Engineer: The target is an HTH arsR-type domain-containing protein: MRAIKHPDTSEFILERMLYALSDPVRLEIVRHLAAVPTASCGELDGGRPKSSVSHHFRVLRESGLVLTEYVGTTHMNRLRQADLESRFPGLIGAILGQRQRP

The starting binder is a nanobody: QLQLVETGGGLVKPGGSLRLSCVVSGFSASFYANAWVRQAPGKELEWVSSILHGTDYIYYEDSVKGRFTISTDNAKNTLYLQMSSLKPEDTAVYYCARREVTPPDKIYWGQGTQVTVSS

Predicted starting complex, target first:
């Protein structure tokens, strides 16, 4: 199983997390992962091209929002809820709980 | 103390419908997901559907999409799963669950209700 690099909790930077969430595709991915235990990249891609999806997941992983690991040959993703809450108490819940759809 | 109680399971023929209810009591966080999870005989737990509380963001596992509908009635503190076009492979114990995001990161489970789809 190949290791995928993820930042340590001490490396989480607020500005980087906010940048990652400023994109509507990445925000929806994170909302989806708050609602489900894990999901593959295919389940989260919204029908977008693989290169676009790959970029989004890299940004999300580098911010500390998403943990990606192999399950077999599939990348499975989950929200790093405990780590995010430890570093930024109350923040991810406040952001994800906002209604965005009119 | 948060408690979840499922009702509405039973025996139904293929193509039939059931409505599961989950009554929730106790205090909970302001941001959480309500979920239905099922376990078929001899199988692992399988997530079925979720709704993020206070929003209209709803998600379904692919095999139930178009057949199952998750909803809430906040006045009754109740989560629902309307199941239609039931198939034998939907046979399982169905659990309601609440996943809170605030620390501790905790999932609260109901006791489960049996759904059996058989001729």
């Amino acid at each position: 199983m190949r290791a995928i690099k993820h930042p340590d909790t001490s490396e989480f930077i607020l500005e980087r997390m906010l940048y990652a969430l400023s994109d509507p595709v990445r925000l929806e991915i994170v909302r989806h992962l708050a609602a489900v235990p894990t999901a593959s990249c295919g389940e989260l891609d919204g029908g977008r091209p693989k290169s676009s999806v790959s970029h989004h997941f890299r940004v999300l992983r580098e911010s500390g929002l998403v943990l990606t690991e192999y399950v077999g040959t599939t990348h499975m993703n989950r929200l790093r809820q405990a780590d995010l809450e430890s570093r930024f108490p109350g923040l991810i819940g406040a952001i994800l709980g906002q209604r965005q759809r009119p | 103390q948060l408690q979840l109680v499922e009702t509405g399971g039973g025996l139904v023929k293929p193509g039939g419908s059931l409505r599961l209810s989950c009554v929730v009591s106790g205090f909970s966080a302001s941001f959480y997901a309500n979920a239905w999870v099922r376990q078929a005989p001899g199988k692992e737990l399988e997530w079925v559907s979720s709704i993020l509380h206070g929003t209209d963001y709803i998600y379904y596992e692919d095999s139930v999409k178009g057949r199952f509908t998750i909803s809430t009635d906040n006045a009754k503190n109740t989560l629902y799963l309307q199941m239609s076009s039931l198939k034998p492979e939907d046979t399982a114990v169905y659990y309601c669950a609440r996943r809170e995001v605030t620390p501790p990161d905790k999932i609260y489970w109901g006791q489960g209700t049996q759904v059996t789809v058989s001729s």

Where do they meet?

Analyst: Mainly at target Arg31 to Pro37, a helix end and loop, and around target Gln81, Glu85 and Gly93. The binder's CDR2 covers the first helix, while CDR3 reaches Gln81 and Glu85. Numbering is sequential along each chain, not by antibody convention. All structures and binding effects here are computed, not measured.

Engineer: The start is our first reference. In what direction, if any, would Ala33→His/Tyr57→Glu/Val101→Trp move binding?

Analyst: Downward, by prediction. In the reference, binder Ala33 grazes target Ala34 and Ala35, Tyr57 hydrogen-bonds to target Arg31, and Val101 rests against target Gln81. The new rings may crowd the interface, but the variant has no reliable pose to show it.

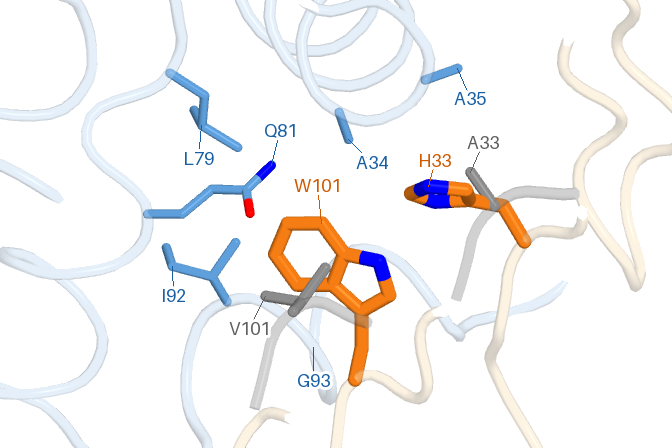
Val101→Trp and Ala33→His, with old side chains gray, new ones orange, and target residues including Ala34, Ala35 and Gln81 blue. Each close-up shows one of several predicted models, with close polar atoms joined by dashes; the description keeps to bonds found in a majority of the models.

Engineer: Pick the word for binding with Asn34→Asp/Glu100→Gly/Lys106→Tyr: stronger or weaker?

Analyst: Much stronger, as modelled, and this becomes the reference. In CDR3, Glu100 only brushes target Gln81, whereas Gly100 hydrogen-bonds to it through the backbone. Tyr106 lies against target Gln81, Ala82 and Glu85, where lysine had no lasting contact. Binder position 34 has none either way. The pose shifts, bringing binder Tyr32 onto target Ala34, Leu79 and Gln81 as binder Phe31 loses contacts. Glycine may let the loop approach more closely, though no mutation can be credited alone.

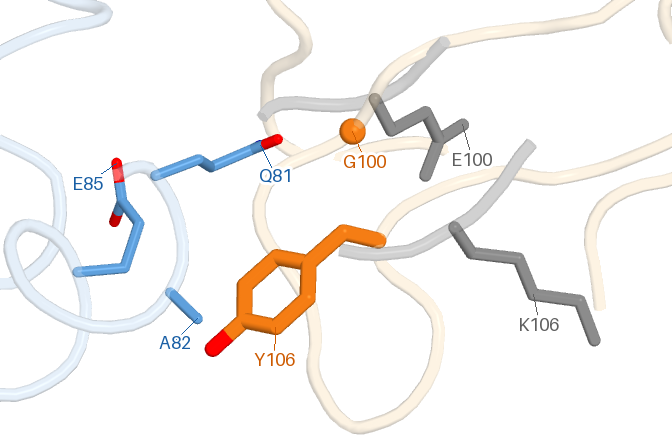
Lys106→Tyr and Glu100→Gly with target Gln81, Ala82 and Glu85.

Engineer: Does Gly100→Thr/Val101→Lys reduce affinity?

Analyst: Yes, predicted affinity falls sharply. Thr100 keeps the backbone bond to target Gln81, but Lys101 only skims target Glu85, where valine sat snugly. An opposite charge nearby does not guarantee a salt bridge.

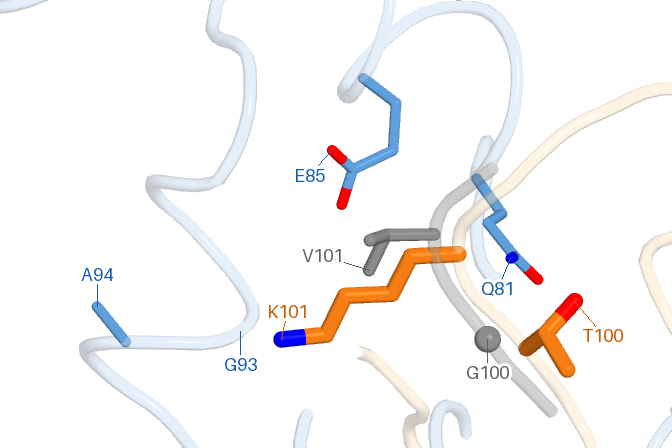
Val101→Lys and Gly100→Thr with target Gln81, Glu85, Gly93 and Ala94.

Engineer: What does Ala29→Asp/His53→Trp/Arg99→Tyr do to the strength of the complex?

Analyst: It greatly weakens the modelled complex. Binder Arg99, in CDR3, hydrogen-bonds to target Gln81 and the backbone of target Leu33, Ala34 and Val36. Tyrosine touches target Ala35 and Val36 but makes none of those bonds, probably the main cost, since binder positions 29 and 53 have little or no contact.

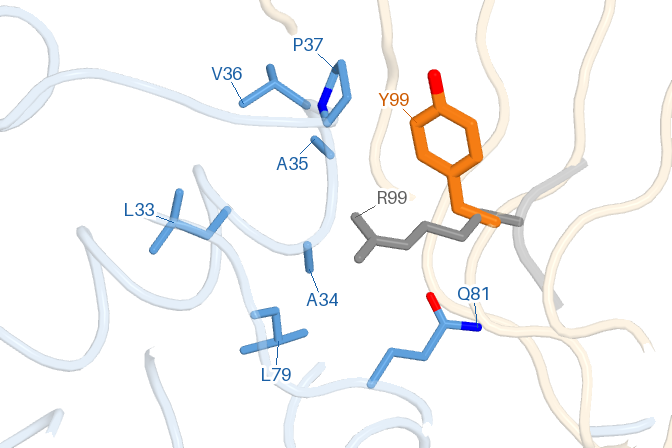
Arg99→Tyr with target Leu33 to Pro37, Leu79 and Gln81.

Engineer: Suppose Ser30→Asp/Ile58→Thr were introduced. What would happen to binding?

Analyst: It is predicted to improve, making this the reference. Neither position, in CDR1 and CDR2 respectively, steadily touches the target before or after, so the effect may be indirect. Elsewhere, binder Tyr59 gains a hydrogen bond to target Glu28 and binder Val101 a backbone bond to target Gln81, while some other contacts disappear.

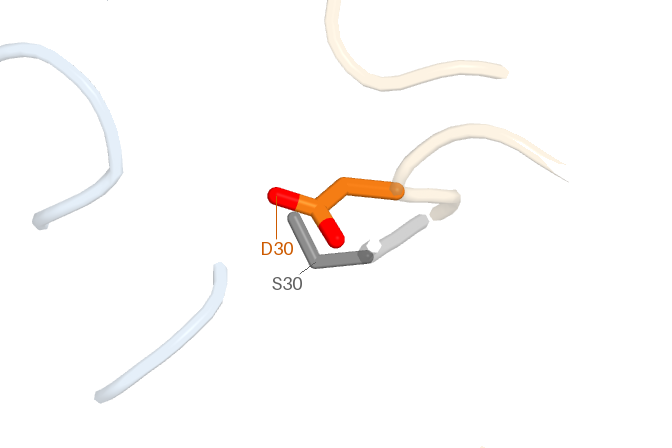
Ser30→Asp, with no target residue near enough to draw.

Engineer: Which way, if any, would Arg99→Tyr/Thr102→Val move binding?

Analyst: Steeply downward, in the prediction. Binder position 102 contacts target Glu85 as either residue. Tyr99 again forfeits the hydrogen bonds, suggesting that a ring cannot replace arginine's several donors at the target's helix end.

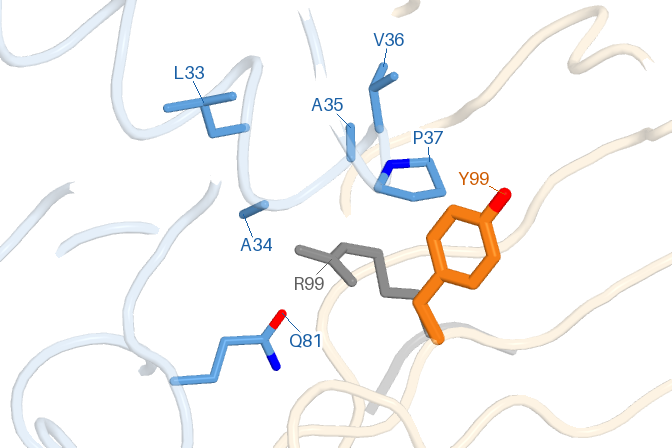
Arg99→Tyr with target Leu33 to Pro37 and Gln81.

Engineer: Stronger or weaker with His53→Ser/Gly100→Asp/Tyr106→Asn?

Analyst: Far weaker, as computed. Asp100 loses the backbone bond to target Gln81, Asn106 gives up tyrosine's contact, now with target Pro37, and Ser53 loses a faint touch on target Gly97. Binder Tyr32 also leaves target Ala34, Leu79 and Gln81, so its placement may depend on CDR3.

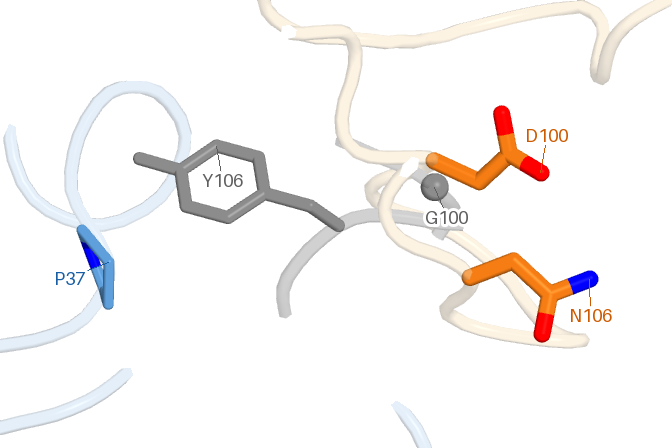
Gly100→Asp and Tyr106→Asn with target Pro37.

Engineer: Does Tyr32→Asn/Ser50→Ile/His53→Asp reduce affinity?

Analyst: Yes, a large drop is predicted, with no dependable pose. Asparagine probably cannot cover the largely nonpolar patch under binder Tyr32. Isoleucine lacks a hydroxyl and adds bulk where binder Ser50 hydrogen-bonds to the backbone of target Ala35. Binder His53 has little contact to lose.

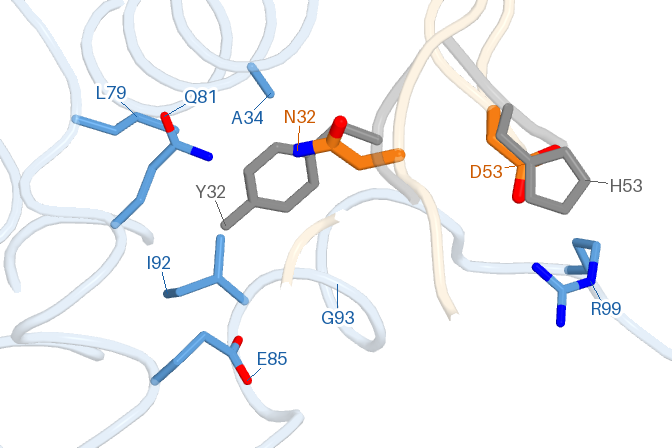
Tyr32→Asn and His53→Asp laid onto the reference pose, with target residues including Ala34, Leu79, Gln81 and Arg99.

Engineer: What does Ser50→Met/Leu52→Lys/Gly54→Gln do to the complex?

Analyst: It is expected to weaken it severely, and the pose is uncertain. Binder Leu52 nestles against target Arg31, Ala34 and Ala35, so lysine would bring positive charge beside an arginine. Met50 may crowd target Ala35, while Gln54 replaces a glycine that hardly reaches target Arg99.

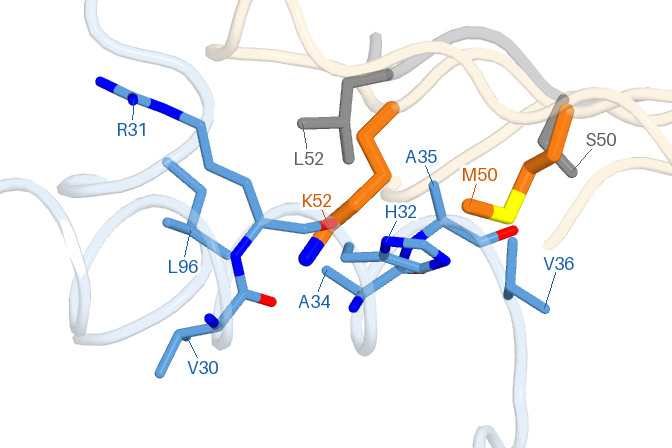
Leu52→Lys and Ser50→Met laid onto the reference pose, with target residues including Arg31, Ala34 and Ala35.

Engineer: Suppose the binder carried Leu52→Glu/Tyr59→Val. What then?

Analyst: Predicted binding would weaken greatly, again without a trustworthy pose. Binder Tyr59 hydrogen-bonds to target Glu28 and covers target His32, Ala35 and Val36, a span valine is unlikely to match. Position 52 may prefer a nonpolar residue to either charge, though neither is tried alone.

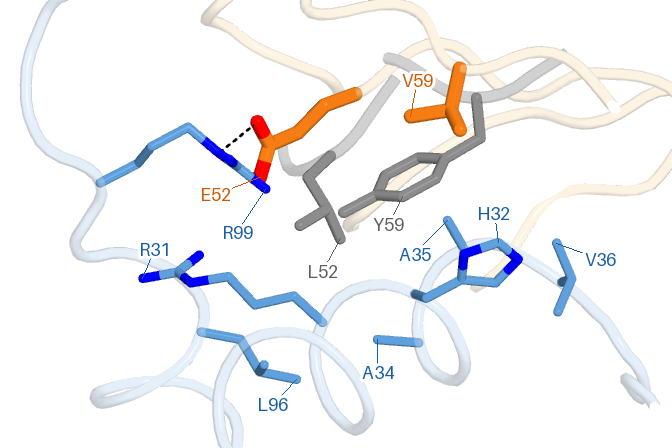
Leu52→Glu and Tyr59→Val with target residues including Arg31, His32, Ala35 and Val36.

Engineer: In what direction would Ser50→Thr/Tyr57→Asn move binding?

Analyst: Far downward, as modelled. Thr50 retains serine's bond and contact with target Ala35, while Asn57 loses tyrosine's hold on target Arg31, and the binder sits differently. Either that loss or threonine's extra methyl could be responsible; this trial cannot separate them.

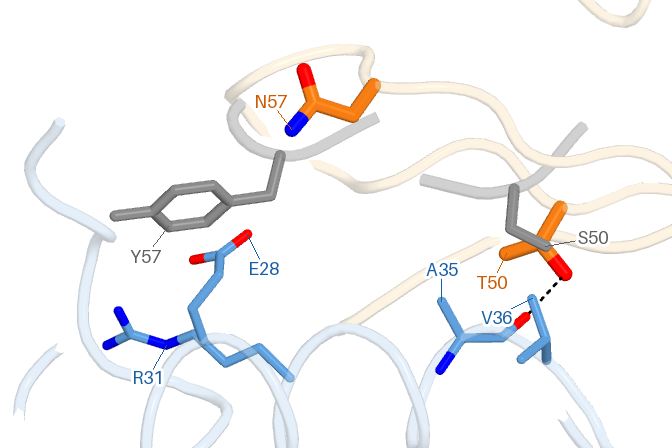
Ser50→Thr and Tyr57→Asn with target Glu28, Arg31, Ala35 and Val36.

Engineer: Pick the word for Tyr32→Met/Gly54→Gln/Tyr59→Asn: stronger or weaker?

Analyst: Much weaker, by prediction. No pose is convincing, but the mutations remove two broad aromatic contacts, binder Tyr32 near target Leu79 and binder Tyr59 near target His32. These plausibly matter more than the peripheral Gly54.

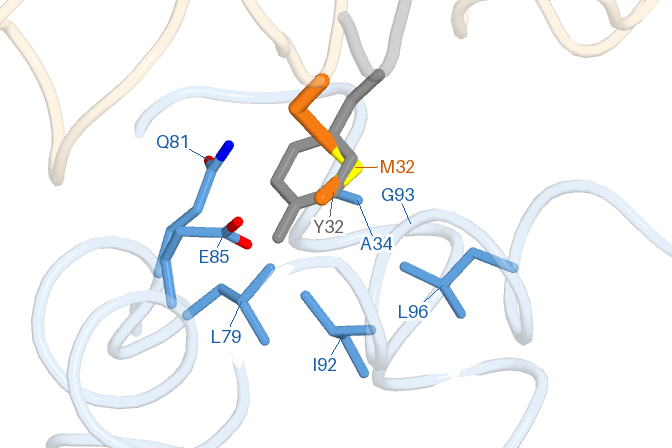
Tyr32→Met with target residues including Ala34, Leu79, Gln81 and Ile92.

Engineer: Does Tyr59→Trp/Arg99→Met reduce affinity?

Analyst: Yes, computed affinity drops a long way. Trp59 still lies along the target helix but loses the bond to target Glu28. Met99 touches target Val36 and Pro37 without arginine's hydrogen bonds. Nonpolar contact seems a poor substitute for these polar links.

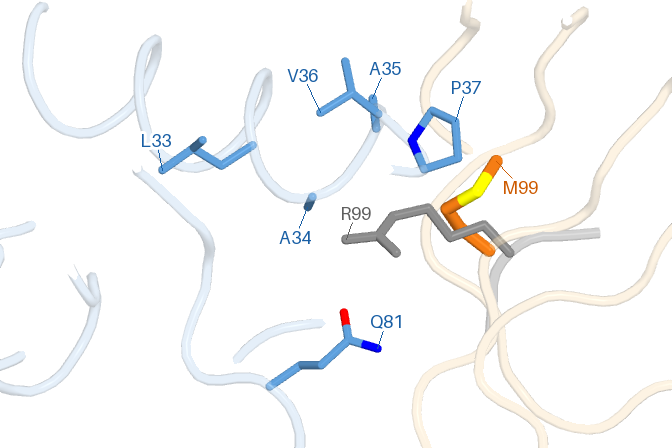
Arg99→Met with target Leu33 to Pro37 and Gln81.

Engineer: What does Gly100→Asp/Tyr106→Lys do to the complex's strength?

Analyst: It cuts the predicted strength heavily. Asp100 loses target Gln81, Lys106 loses target Pro37, and the pose shifts, with binder Phe31 gaining contacts as Tyr32 loses them. This resembles the start, which also has an acid at 100 and lysine at 106.

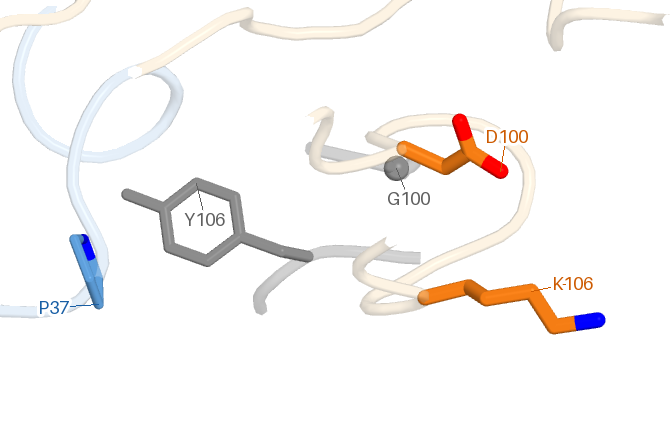
Gly100→Asp and Tyr106→Lys with target Pro37.

Engineer: Suppose Ala33→Tyr/Val101→Phe were introduced. How would binding fare?

Analyst: It is expected to be far weaker. Tyr33 gains a hydrogen bond to the backbone of target Arg31, but Phe101 trades valine's hold on target Gln81 and Glu85 for target Ala34 and Gly93. The rings may force the accompanying shift in pose, which strips contacts from binder Tyr32.

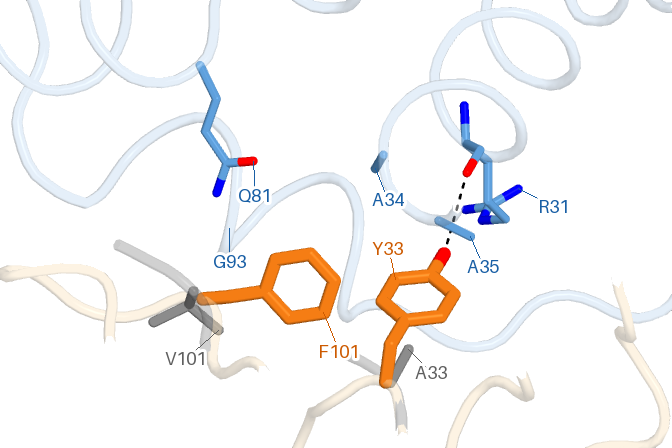
Val101→Phe and Ala33→Tyr, the old binder laid onto the new pose, with target Arg31, Ala34, Ala35, Gln81 and Gly93.

Engineer: Which way would Ala33→Met/Gly100→Gln move binding?

Analyst: Sharply downward, as predicted. Met33 touches target Ala35 as alanine does, but Gln100 loses the backbone bond to target Gln81. Glutamine is neutral, so size at position 100 may matter apart from charge.

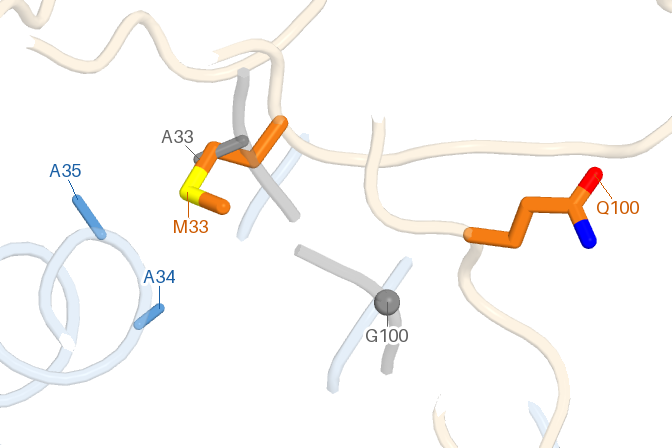
Ala33→Met and Gly100→Gln with target Ala34 and Ala35.

Engineer: Stronger or weaker with Ser28→Thr/Tyr57→Asp/Ile107→Thr?

Analyst: Stronger, by prediction, and it becomes the reference. Binder positions 28 and 107 make no stable contact before or after. Asp57 only grazes target Arg31, giving up tyrosine's hydrogen bond, and binder Tyr59 loses its bond to target Glu28. Meanwhile binder Thr55 gains a backbone bond to target Arg99, and binder Tyr32 reaches target Gly93. An acid may suit the nearby arginines, but the earlier Glu57 combination fares worse, and the contacts do not clearly explain the gain.

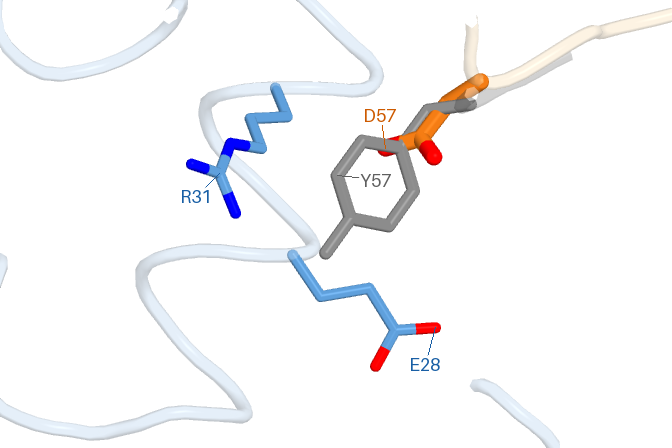
Tyr57→Asp with target Glu28 and Arg31.

Engineer: Which design is best overall?

Analyst: This last reference, predicted to bind far better than the start. It carries Asn34→Asp/Glu100→Gly/Lys106→Tyr, Ser30→Asp/Ile58→Thr and Ser28→Thr/Tyr57→Asp/Ile107→Thr: QLQLVETGGGLVKPGGSLRLSCVVSGFTADFYADAWVRQAPGKELEWVSSILHGTDDTYYEDSVKGRFTISTDNAKNTLYLQMSSLKPEDTAVYYCARRGVTPPDYTYWGQGTQVTVSS

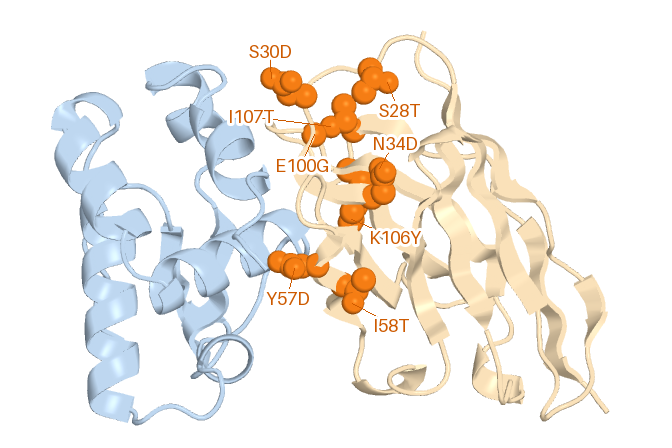
The final complex, target pale blue and binder pale orange, with side chains that differ from the start as orange spheres.

Engineer: What does this target want from a binder?

Analyst: Every trial combines mutations, so preferences at single positions are inferred. In CDR3, the predictions favor Arg99 donating hydrogen bonds to the target's helix end, Gly100 and a compact Val101 offering backbone to target Gln81, and Tyr106 against target Pro37. In CDR1 and CDR2, they favor aromatic Tyr32 and Tyr59, nonpolar Leu52, and small Ala33 and Ser50 around target Ala34 and Ala35. Binder position 57 need not be aromatic. They disfavor bulk at binder positions 33, 50, 100 and 101, charge at 52, and replacing the binder's Arg99 or its tyrosines at 32, 59 and 106.